The target is a putative tail protein from a viral metagenome, possibly a single domain of it.

Target sequence: MPQAGIEVPDIGARVYHSASQVIPHIATTTLAFNSERWDTDTIHDLVINNSRLTCKTAGKYLISASVEWAPNAVGYRQLVLFLNGGINIAMVNPNANAIATTRITISTVYNLAINDYVEVLAYQTSGGNLNINPAGNWTPEFMIQRIG

Starting binder sequence: DRARERARRVREALAAGQAALDRGEDPQAVYIRLRQLLPQEEIEALKGEDPDAFRELVAFGKEVKRRMAERRQ

Structure prediction before any mutation:
């Protein structure tokens, strides 16, 4: 018999970084996230390997990141959702916005086993160092939510 | 030396952070301020130089998370 009032567990995290991060020209860089909006399943540690969101409850997860690059009109910008330090599970690489800042959201759904972890890689071809600066509630943001 | 000075600065920053938490300041604001004083490269250096001070920093991060969860009820 089904039980009335069964709640779906809230399993997820949303993290951000509170300082500028320099991304060198043509050098893949793992983004750091030193701060949390929430974490309901010990998915993230503020200090140890804070670039990672680590699965603690197996399942299918919506995984997303949102990044705004400092203004620059040259080349392209890339974000990657990166599994276990070796596997690309999502990738996006638009050309730089010539008129406004370049803002990118990347998302996927992926089946994660316990201890699988995901990171965000950033890459850009502007010709020099380019910052990801913290702002508002949208950059840089990295989140994971179990959906099944 | 440089290692001892870094560990002292870290412990001073942790003590100030704990005092701010004890006064009831917003745990997220306290942690952000601490990390402005202790950039990631300082923390990585500390890990190898003084594991005890590093563990104190990790424990402080966990305390901040605990207090953030309490404020959310």
């Amino acid at each position: 018999m089904p039980q009335a009032g069964i709640e779906v567990p809230d399993i997820g995290a949303r993290v951000y970084h509170s300082a500028s991060q320099v991304i060198p020209h043509i050098a893949t860089t793992t983004l750091a996230f030193n701060s949390e909006r929430w974490d309901t399943d010990t998915i993230h540690d503020l200090v140890i390997n804070n670039s990672r969101l680590t699965c603690k409850t197996a399942g299918k997860y919506l995984i997303s990141a949102s990044v705004e690059w400092a203004p620059n009109a040259v080349g392209y910008r890339q974000l990657v959702l990166f599994l276990n330090g070796g596997i690309n599970i999502a990738m996006v690489n638009p050309n730089a916005n010539a008129i406004a800042t370049t803002r990118i959201t990347i998302s996927t759904v992926y089946n994660l086993a316990i201890n699988d972890y995901v990171e965000v890689l950033a890459y850009q071809t502007s010709g020099g160092n380019l910052n990801i600066n913290p702002a508002g509630n949208w950059t840089p943001e990295f989140m994971i939510q179990r959906i099944g | 030396d440089r290692a001892r000075e870094r560990a002292r600065r870290v412990r001073e920053a942790l003590a100030a952070g704990q005092a701010a938490l004890d006064r009831g300041e917003d745990p997220q604001a306290v942690y952000i301020r601490l990390r402005q004083l202790l950039p990631q490269e300082e923390i990585e250096a500390l890990k190898g130089e003084d594991p005890d001070a590093f563990r104190e920093l990790v424990a402080f991060g966990k305390e901040v998370k605990r207090r953030m969860a309490e404020r959310r009820q």

Nothing here is measured in a laboratory: the structures and the effect assigned to each mutation are all computed predictions.

The first round introduces p.Ile32Leu into helix 2 of the binder, and predicted affinity increases. The starting design has no reliably modelled position on the target, whereas the variant docks with Leu32 just grazing target Tyr16, Ser18 and Ser35. Moving the branch point away from the backbone generally suits a helix, which may help, but such light contact explains little. The variant becomes the current lead.

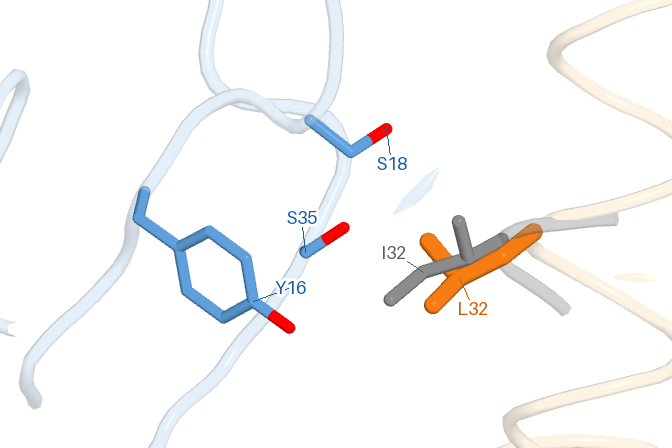
Close-up of p.Ile32Leu near target Tyr16, Ser18 and Ser35, with the old side chain in gray, the new one in orange and target residues in blue. The close-ups each come from a single predicted structure, whose polar contacts are dashed; the text follows the consensus of the predictions, so the two can differ.

At the neighboring position, p.Tyr31Leu is predicted to be deleterious. Binder Tyr31 rests against target Leu46 and hydrogen-bonds to its backbone. Leucine keeps the hydrophobic character but has no polar group, and the complex can no longer be modelled with confidence. This suggests that a nonpolar surface is not enough here, and Tyr31 stays.

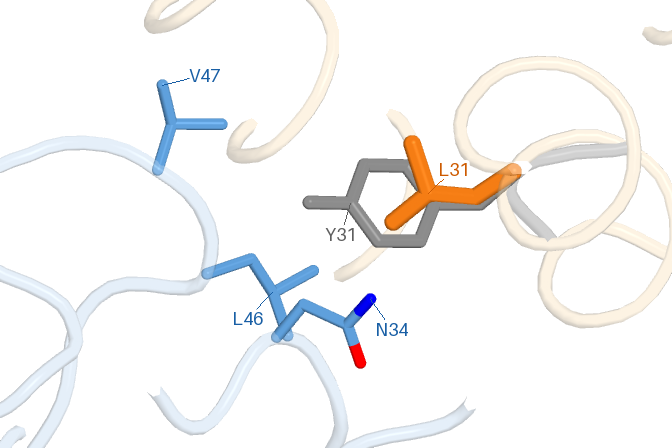
The p.Tyr31Leu variant laid onto the earlier design's pose, with target Asn34, Leu46 and Val47.

Together, p.Tyr31Asn and p.Met68Ala are predicted to boost binding greatly. In place of the tyrosine's contacts with target Leu46, Asn31 hydrogen-bonds to target Ser35 and the backbone of Asn34. A short amide that can both donate and accept hydrogen bonds is a natural partner for this polar stretch of strand. Binder Leu32 also settles against target Tyr16, while position 68, in helix 4, has no lasting contact before or after. Asn31 is the more obvious explanation, although the round does not separate the mutations. Both are carried forward.

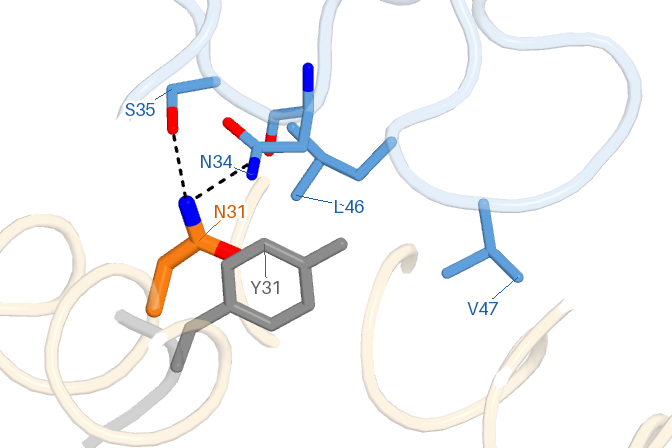
Close-up of p.Tyr31Asn with target Asn34, Ser35, Leu46 and Val47.

The combination of p.Arg35Ala, p.Leu57Ile and p.Lys65Glu comes out far behind in the prediction. In the current lead, Arg35 of helix 2 lies against target Asn34 and hydrogen-bonds to the backbone of Leu46. From helix 4, Leu57 touches target Val47, and Lys65 forms salt bridges with target Glu36 and Asp39. The variant has no dependable binding mode. Truncating the arginine and placing a negative charge beside acidic residues are both plausible causes, but the blame cannot be divided, and all three mutations are dropped.

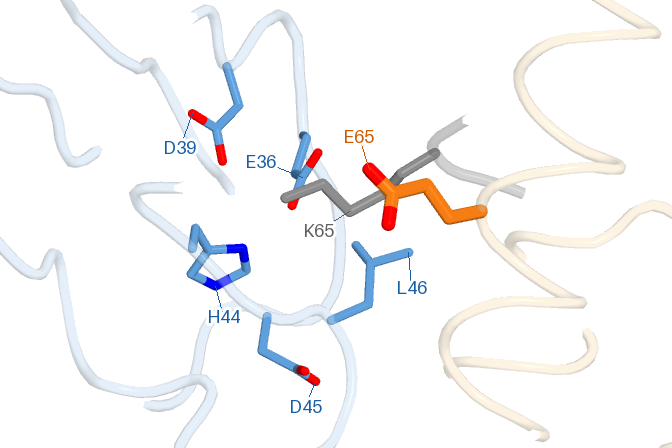
Close-up of p.Lys65Glu with target Glu36, Asp39, His44, Asp45 and Leu46.

On its own, p.Arg35Ala is predicted to bind much worse than the current lead. A methyl group can neither cover target Asn34 nor hydrogen-bond to the Leu46 backbone, and again no convincing complex emerges. Arg35 therefore looks like an anchor and is retained. Because its removal suffices for a large loss, the previous round says little about the other two mutations.

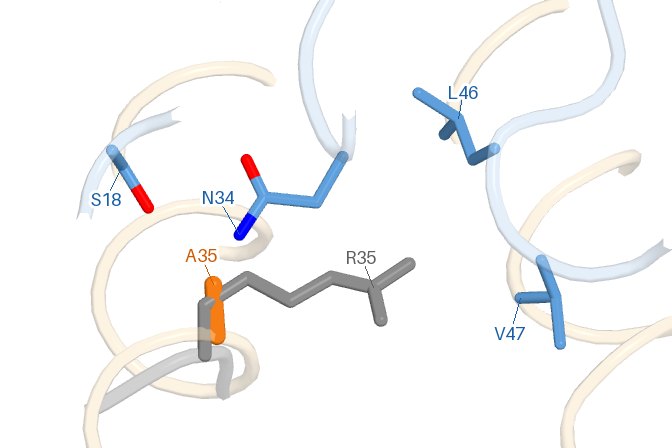
The p.Arg35Ala variant laid onto the earlier design's pose, with target Ser18, Asn34, Leu46 and Val47.

In helix 1, p.Ala13Leu is predicted to diminish binding. Neither side chain keeps in contact with the target, so the interface offers no explanation. The larger residue might disturb the binder's own helix packing, but that is conjecture. Ala13 remains.

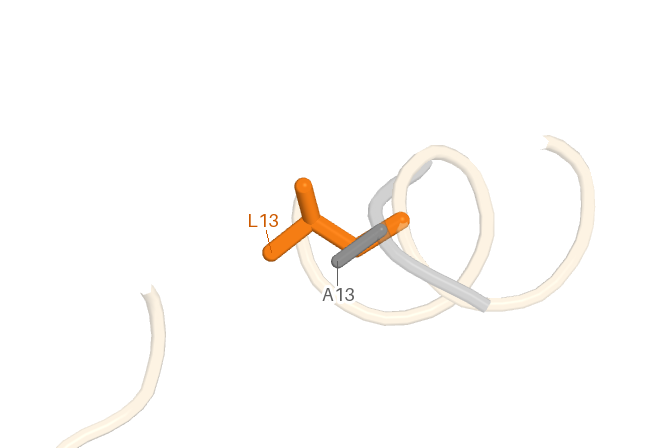
Close-up of p.Ala13Leu, with no target residue near enough to be drawn.

With p.Lys47Ala, in helix 3, predicted affinity increases. This binder position also makes no sustained contact with the target in either form. Alanine favors helices and the mutation removes a positive charge, so an indirect effect is conceivable, though the contacts do not show one. It enters the current lead.

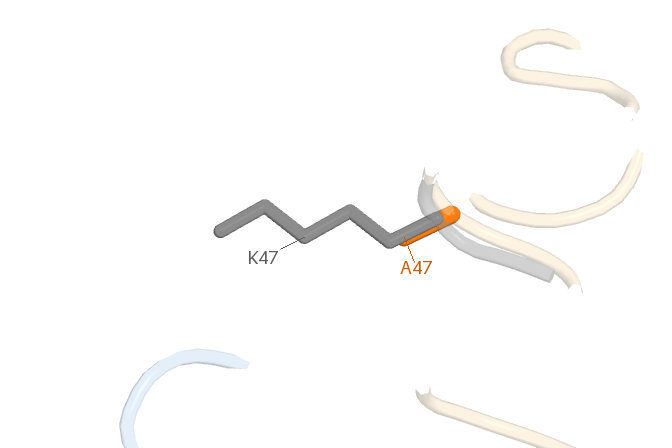
Close-up of p.Lys47Ala, with no target residue near enough to be drawn.

A round combining p.Leu32His, p.Leu37Ala and p.Val58Ile is predicted to be beneficial. Where Leu32 simply leans on target Tyr16, His32 hydrogen-bonds to it and lies against both Tyr16 and Ser18. The imidazole offers a flat face together with polar nitrogens, which seems well matched to these hydroxyl-bearing residues. Binder Gln36 also gains contact with target Ser18, including a hydrogen bond to its backbone. Position 37 in helix 2 stays out of the interface, and Ile58 in helix 4 meets target Val47 and Ile48 as the valine does. No mutation can be credited individually, and all three are kept.

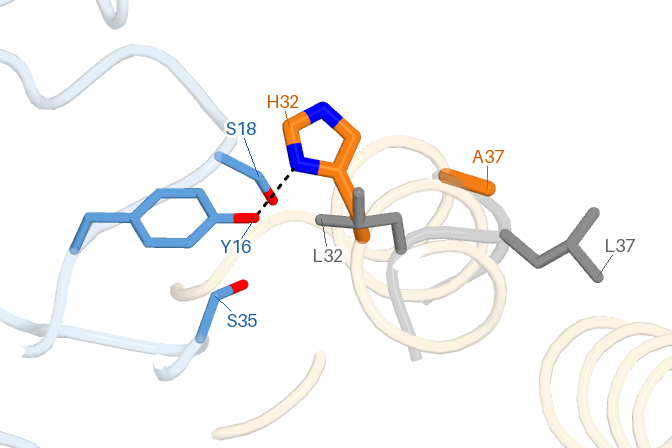
Close-up of p.Leu32His and p.Leu37Ala with target Tyr16, Ser18 and Ser35.

Predicted affinity decreases sharply when p.Asn31Phe, p.Gln40Asp and p.Arg72Lys are made together. Phe31 rests on target Leu46 but cannot reproduce the asparagine's hydrogen bonds to Asn34 and Ser35. In helix 3, Asp40 hydrogen-bonds to target His17 while giving up the glutamine's packing on His17 and Ala32. Near the end of helix 4, Lys72 loses the arginine's faint contact with target Arg37, Trp38 and Asp39. Binder Arg35 also lets go of the target's Leu46 backbone, and binder Gln36 no longer packs against target Ser18. Any of these changes could contribute, and the set is discarded.

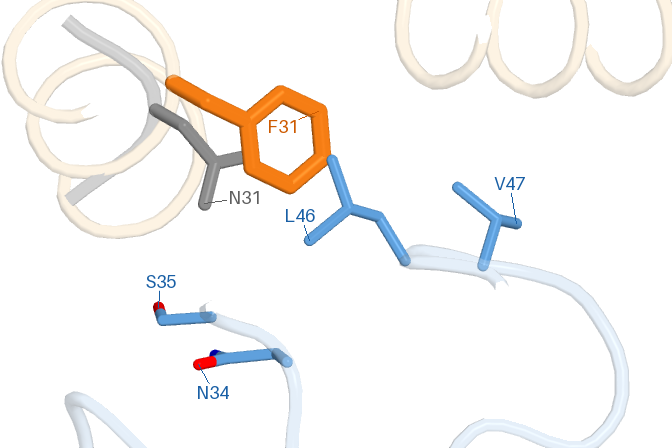
Close-up of p.Asn31Phe with target Asn34, Ser35, Leu46 and Val47.

The single mutation p.Leu57Gln comes out behind in the prediction. Gln57 still touches target Val47, but a polar amide is probably a poorer partner than leucine for that aliphatic side chain. The hydrogen bond from binder Arg35 to the target's Leu46 backbone also disappears, hinting that position 57 helps seat the binder against this loop. Leu57 is retained.

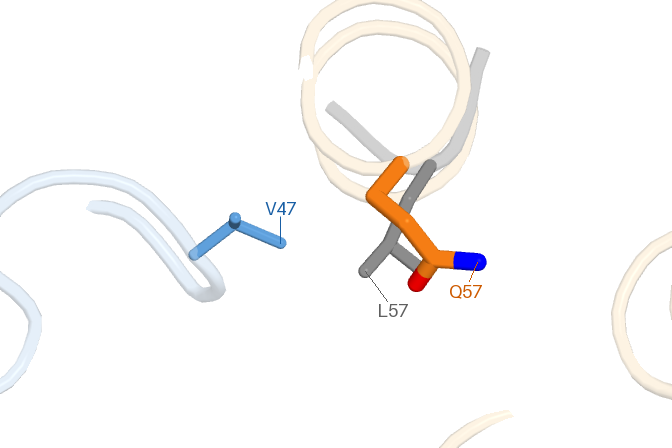
Close-up of p.Leu57Gln with target Val47.

Returning to helix 2, p.Arg35Gln is predicted to be strongly deleterious. Glutamine preserves the contact with target Asn34 but not the hydrogen bond to the Leu46 backbone. The effects spread along the helix: binder Gln28 trades its hydrogen bond to the target's Arg37 backbone for one to Tyr16, and binder Gln36 stops packing on target Ser18. Taken with the alanine result, this suggests that the site needs the reach and hydrogen-bond donors of arginine, which stays in place.

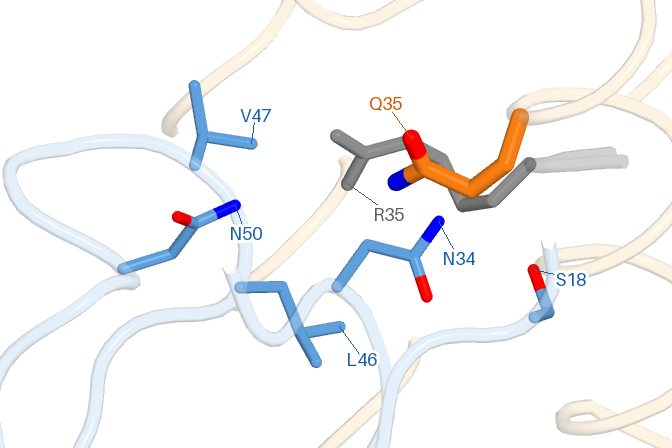
Close-up of p.Arg35Gln with target Ser18, Asn34, Leu46, Val47 and Asn50.

The p.Gln40Tyr variant is predicted to bind far worse. Gln40 lies against target His17 and Ala32, whereas the tyrosine keeps only Ala32. Binder Phe54 gains contact with target Ile48, and binder Arg72 a hydrogen bond to the target's Asp39 backbone, yet these do not compensate. A bulky, rigid ring may fit this spot less well than a slender, flexible side chain. The current lead is unchanged.

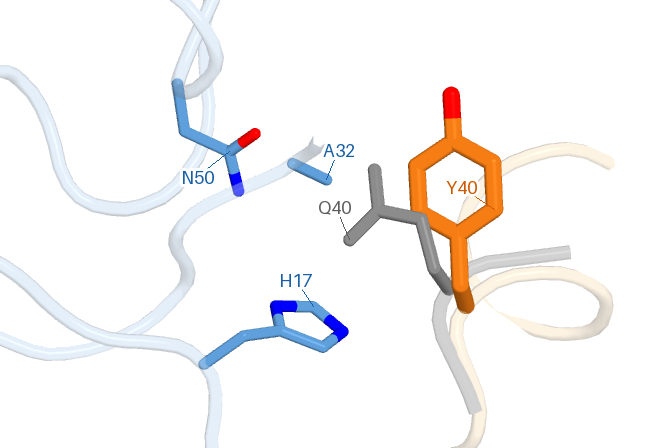
Close-up of p.Gln40Tyr with target His17, Ala32 and Asn50.

Pairing p.Asn31His with p.Ile58Met is predicted to diminish binding substantially. Although histidine is polar, it behaves here like phenylalanine, resting on target Leu46 without bonding to Asn34 or Ser35. Met58 maintains the contacts with target Val47 and Ile48, while binder Val64 loses touch with target Leu46. The mutations are not separated, but the pattern suggests that size and geometry matter at position 31 as well as polarity. Neither is adopted.

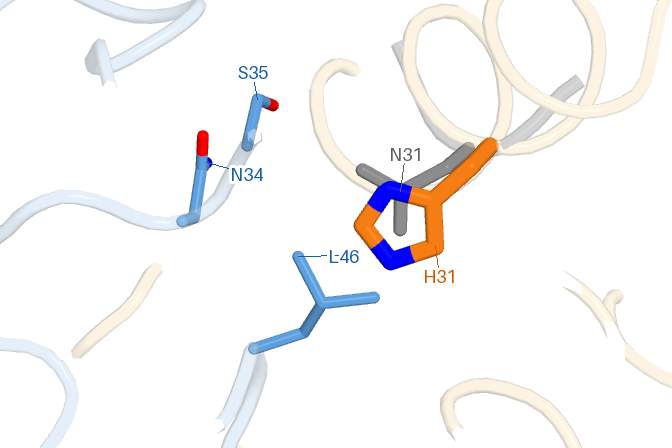
Close-up of p.Asn31His with target Asn34, Ser35 and Leu46.

With p.Leu57His, predicted affinity decreases steeply. The ring still contacts target Val47, but binder Arg35 loses its hydrogen bond to the target's Leu46 backbone, just as it does with Gln57. New contacts from binder Asn31 to target Leu46 and from binder Arg72 to the target's Asp39 backbone do not make up the loss. Merely touching Val47 appears insufficient, and leucine is kept.

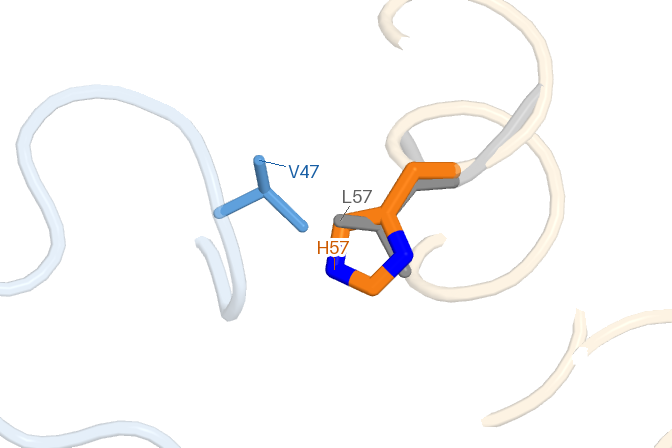
Close-up of p.Leu57His with target Val47.

Made alone, p.Asn31Met is predicted to be severely deleterious. Methionine is flexible but cannot replace the amide's hydrogen bonds to target Ser35 and the Asn34 backbone, and the binder's placement becomes uncertain. With no accompanying mutation, this is direct evidence that the modelled complex depends on Asn31, which remains in the current lead.

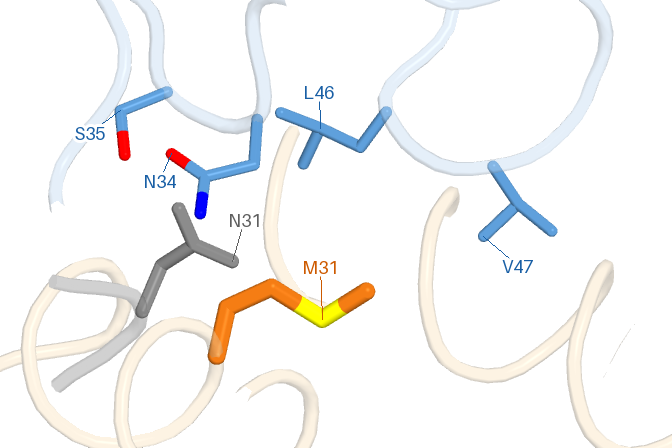
The p.Asn31Met variant laid onto the earlier design's pose, with target Asn34, Ser35, Leu46 and Val47.

The double mutant carrying p.Asn31Leu and p.Gln40Glu falls far behind in the prediction. Leu31 exchanges the asparagine's hydrogen bonds for packing on target Leu46, Glu40 has no persistent partner, and the binder shifts on the target. Binder His32 leaves target Tyr16 to hydrogen-bond with Ser18 and the Asn34 backbone, while binder Gln28 releases the target's Arg37 backbone and lies against Ser35. Losing Asn31 may let helix 2 slip, although this round cannot apportion the effect. The pair is set aside.

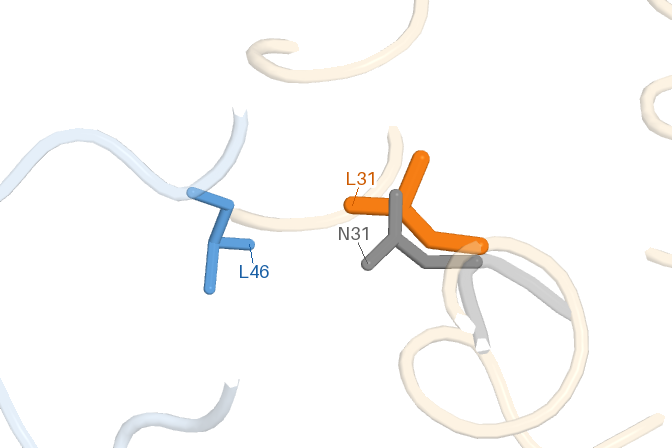
Close-up of p.Asn31Leu with target Leu46, the old binder laid onto the new pose.

Introduced by itself, p.Gln40Glu is predicted to boost binding. Glutamate has nearly the shape of glutamine and keeps the packing on target His17 and Ala32, while adding a hydrogen bond to target Asn50, whose amide is a suitable donor for a carboxylate. The backbone of binder Gln36 also gains a hydrogen bond to target Ser18. The previous round's loss thus points to Leu31, and Glu40 seems useful only when the binder is seated to present it. This variant becomes the current lead.

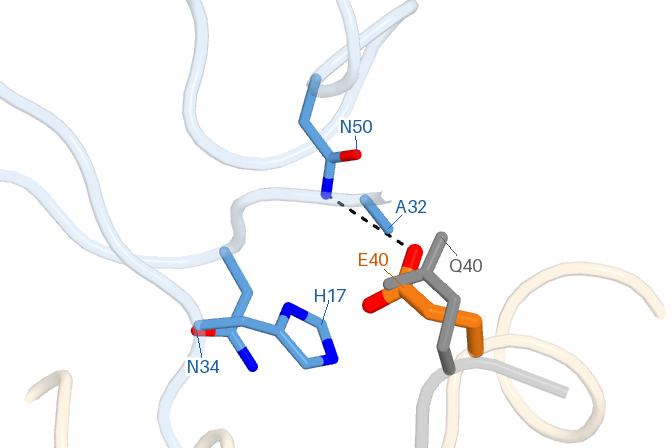
Close-up of p.Gln40Glu with target His17, Ala32, Asn34 and Asn50.

On this background, p.Leu57Tyr is predicted to bind much worse. Tyr57 still meets target Val47, and binder Asn31 gains contact with target Leu46, but the hydrogen bonds from binder Arg35 to the target's Leu46 backbone and from the binder's His32 backbone to target Ser18 are lost. Glutamine, histidine and tyrosine at position 57 all cost the same Arg35 bond, suggesting that leucine's shape and nonpolar character help hold the interface in register. Leu57 stays.

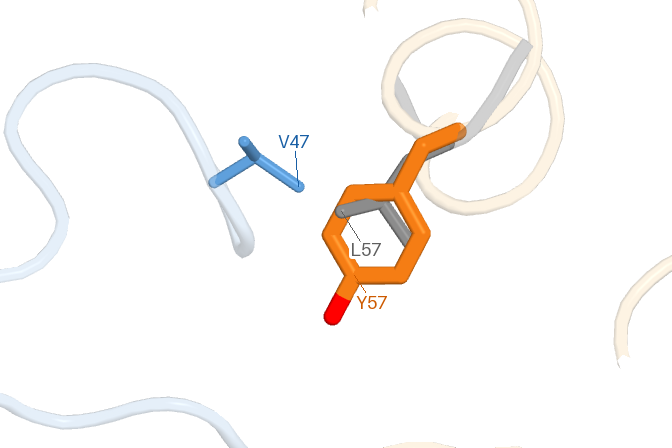
Close-up of p.Leu57Tyr with target Val47.

In helix 4, p.Lys65Leu brings a large decrease in predicted affinity. Lys65 runs along target Glu36 and Leu46, forms salt bridges with Glu36 and Asp39, and hydrogen-bonds to the His44 backbone. Leucine could supply some nonpolar contact but none of the charged or polar interactions, and the variant cannot be docked with confidence. The acidic patch appears to need a long, positively charged partner, so Lys65 is retained.

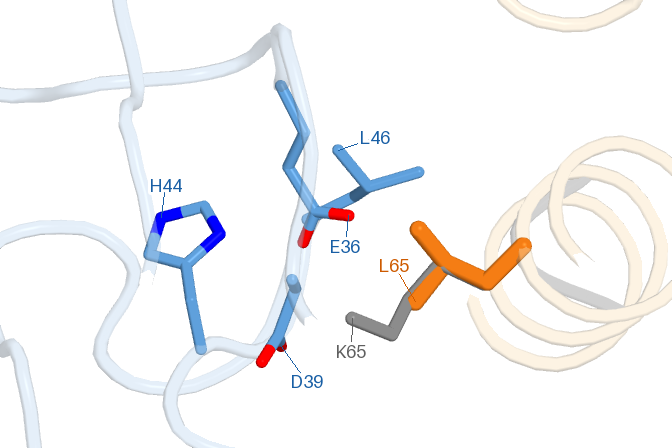
The p.Lys65Leu variant laid onto the earlier design's pose, with target Glu36, Asp39, His44 and Leu46.

The best design overall is the lead established by p.Gln40Glu. Relative to the start it carries p.Tyr31Asn, p.Ile32His, p.Leu37Ala, p.Gln40Glu, p.Lys47Ala, p.Val58Ile and p.Met68Ala. It is predicted to bind far better, and its interface is modelled with confidence.

Final binder sequence: DRARERARRVREALAAGQAALDRGEDPQAVNHRLRQALPEEEIEALAGEDPDAFRELIAFGKEVKRRAAERRQ

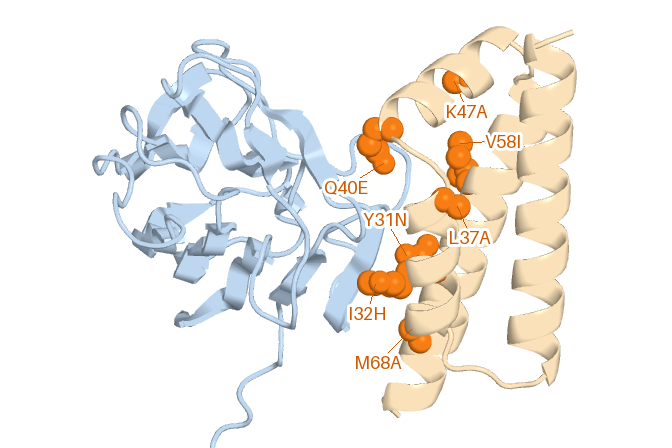
The whole final complex, with the target in pale blue, the binder in pale orange and the side chains that differ from the start as orange spheres.

Against this target, the predictions favor a closely fitted polar face on helix 2. Binder position 31 calls for a small amide that bonds to target Asn34 and Ser35, and position 35 for an arginine that reaches the target's Leu46 backbone. Binder His32 and Gln36 engage the target's Tyr16 and Ser18 region, and binder Gln28 the backbone of target Glu36 and Arg37, although none of these three residues is tested in isolation. In helix 3, position 40 does best with glutamate, which fits against target His17 and Ala32 and reaches Asn50.

On helix 4, the predictions favor nonpolar side chains over the target's Leu46, Val47 and Ile48 loop, with leucine at binder position 57 accompanied by Phe54, Ile58 and Val64. Positive charge lies alongside: binder Lys65 pairs with target Glu36 and Asp39, binder Lys62 with target Asp45, and binder Arg72 meets target Trp38 and the Asp39 backbone. The changes to avoid are hydrophobic or ring-shaped replacements for Asn31, shorter residues at position 35, a bulky ring at 40, polar or aromatic residues at 57, and loss of the positive charge at 65. Contacts gained elsewhere do not make up for these changes in the predictions.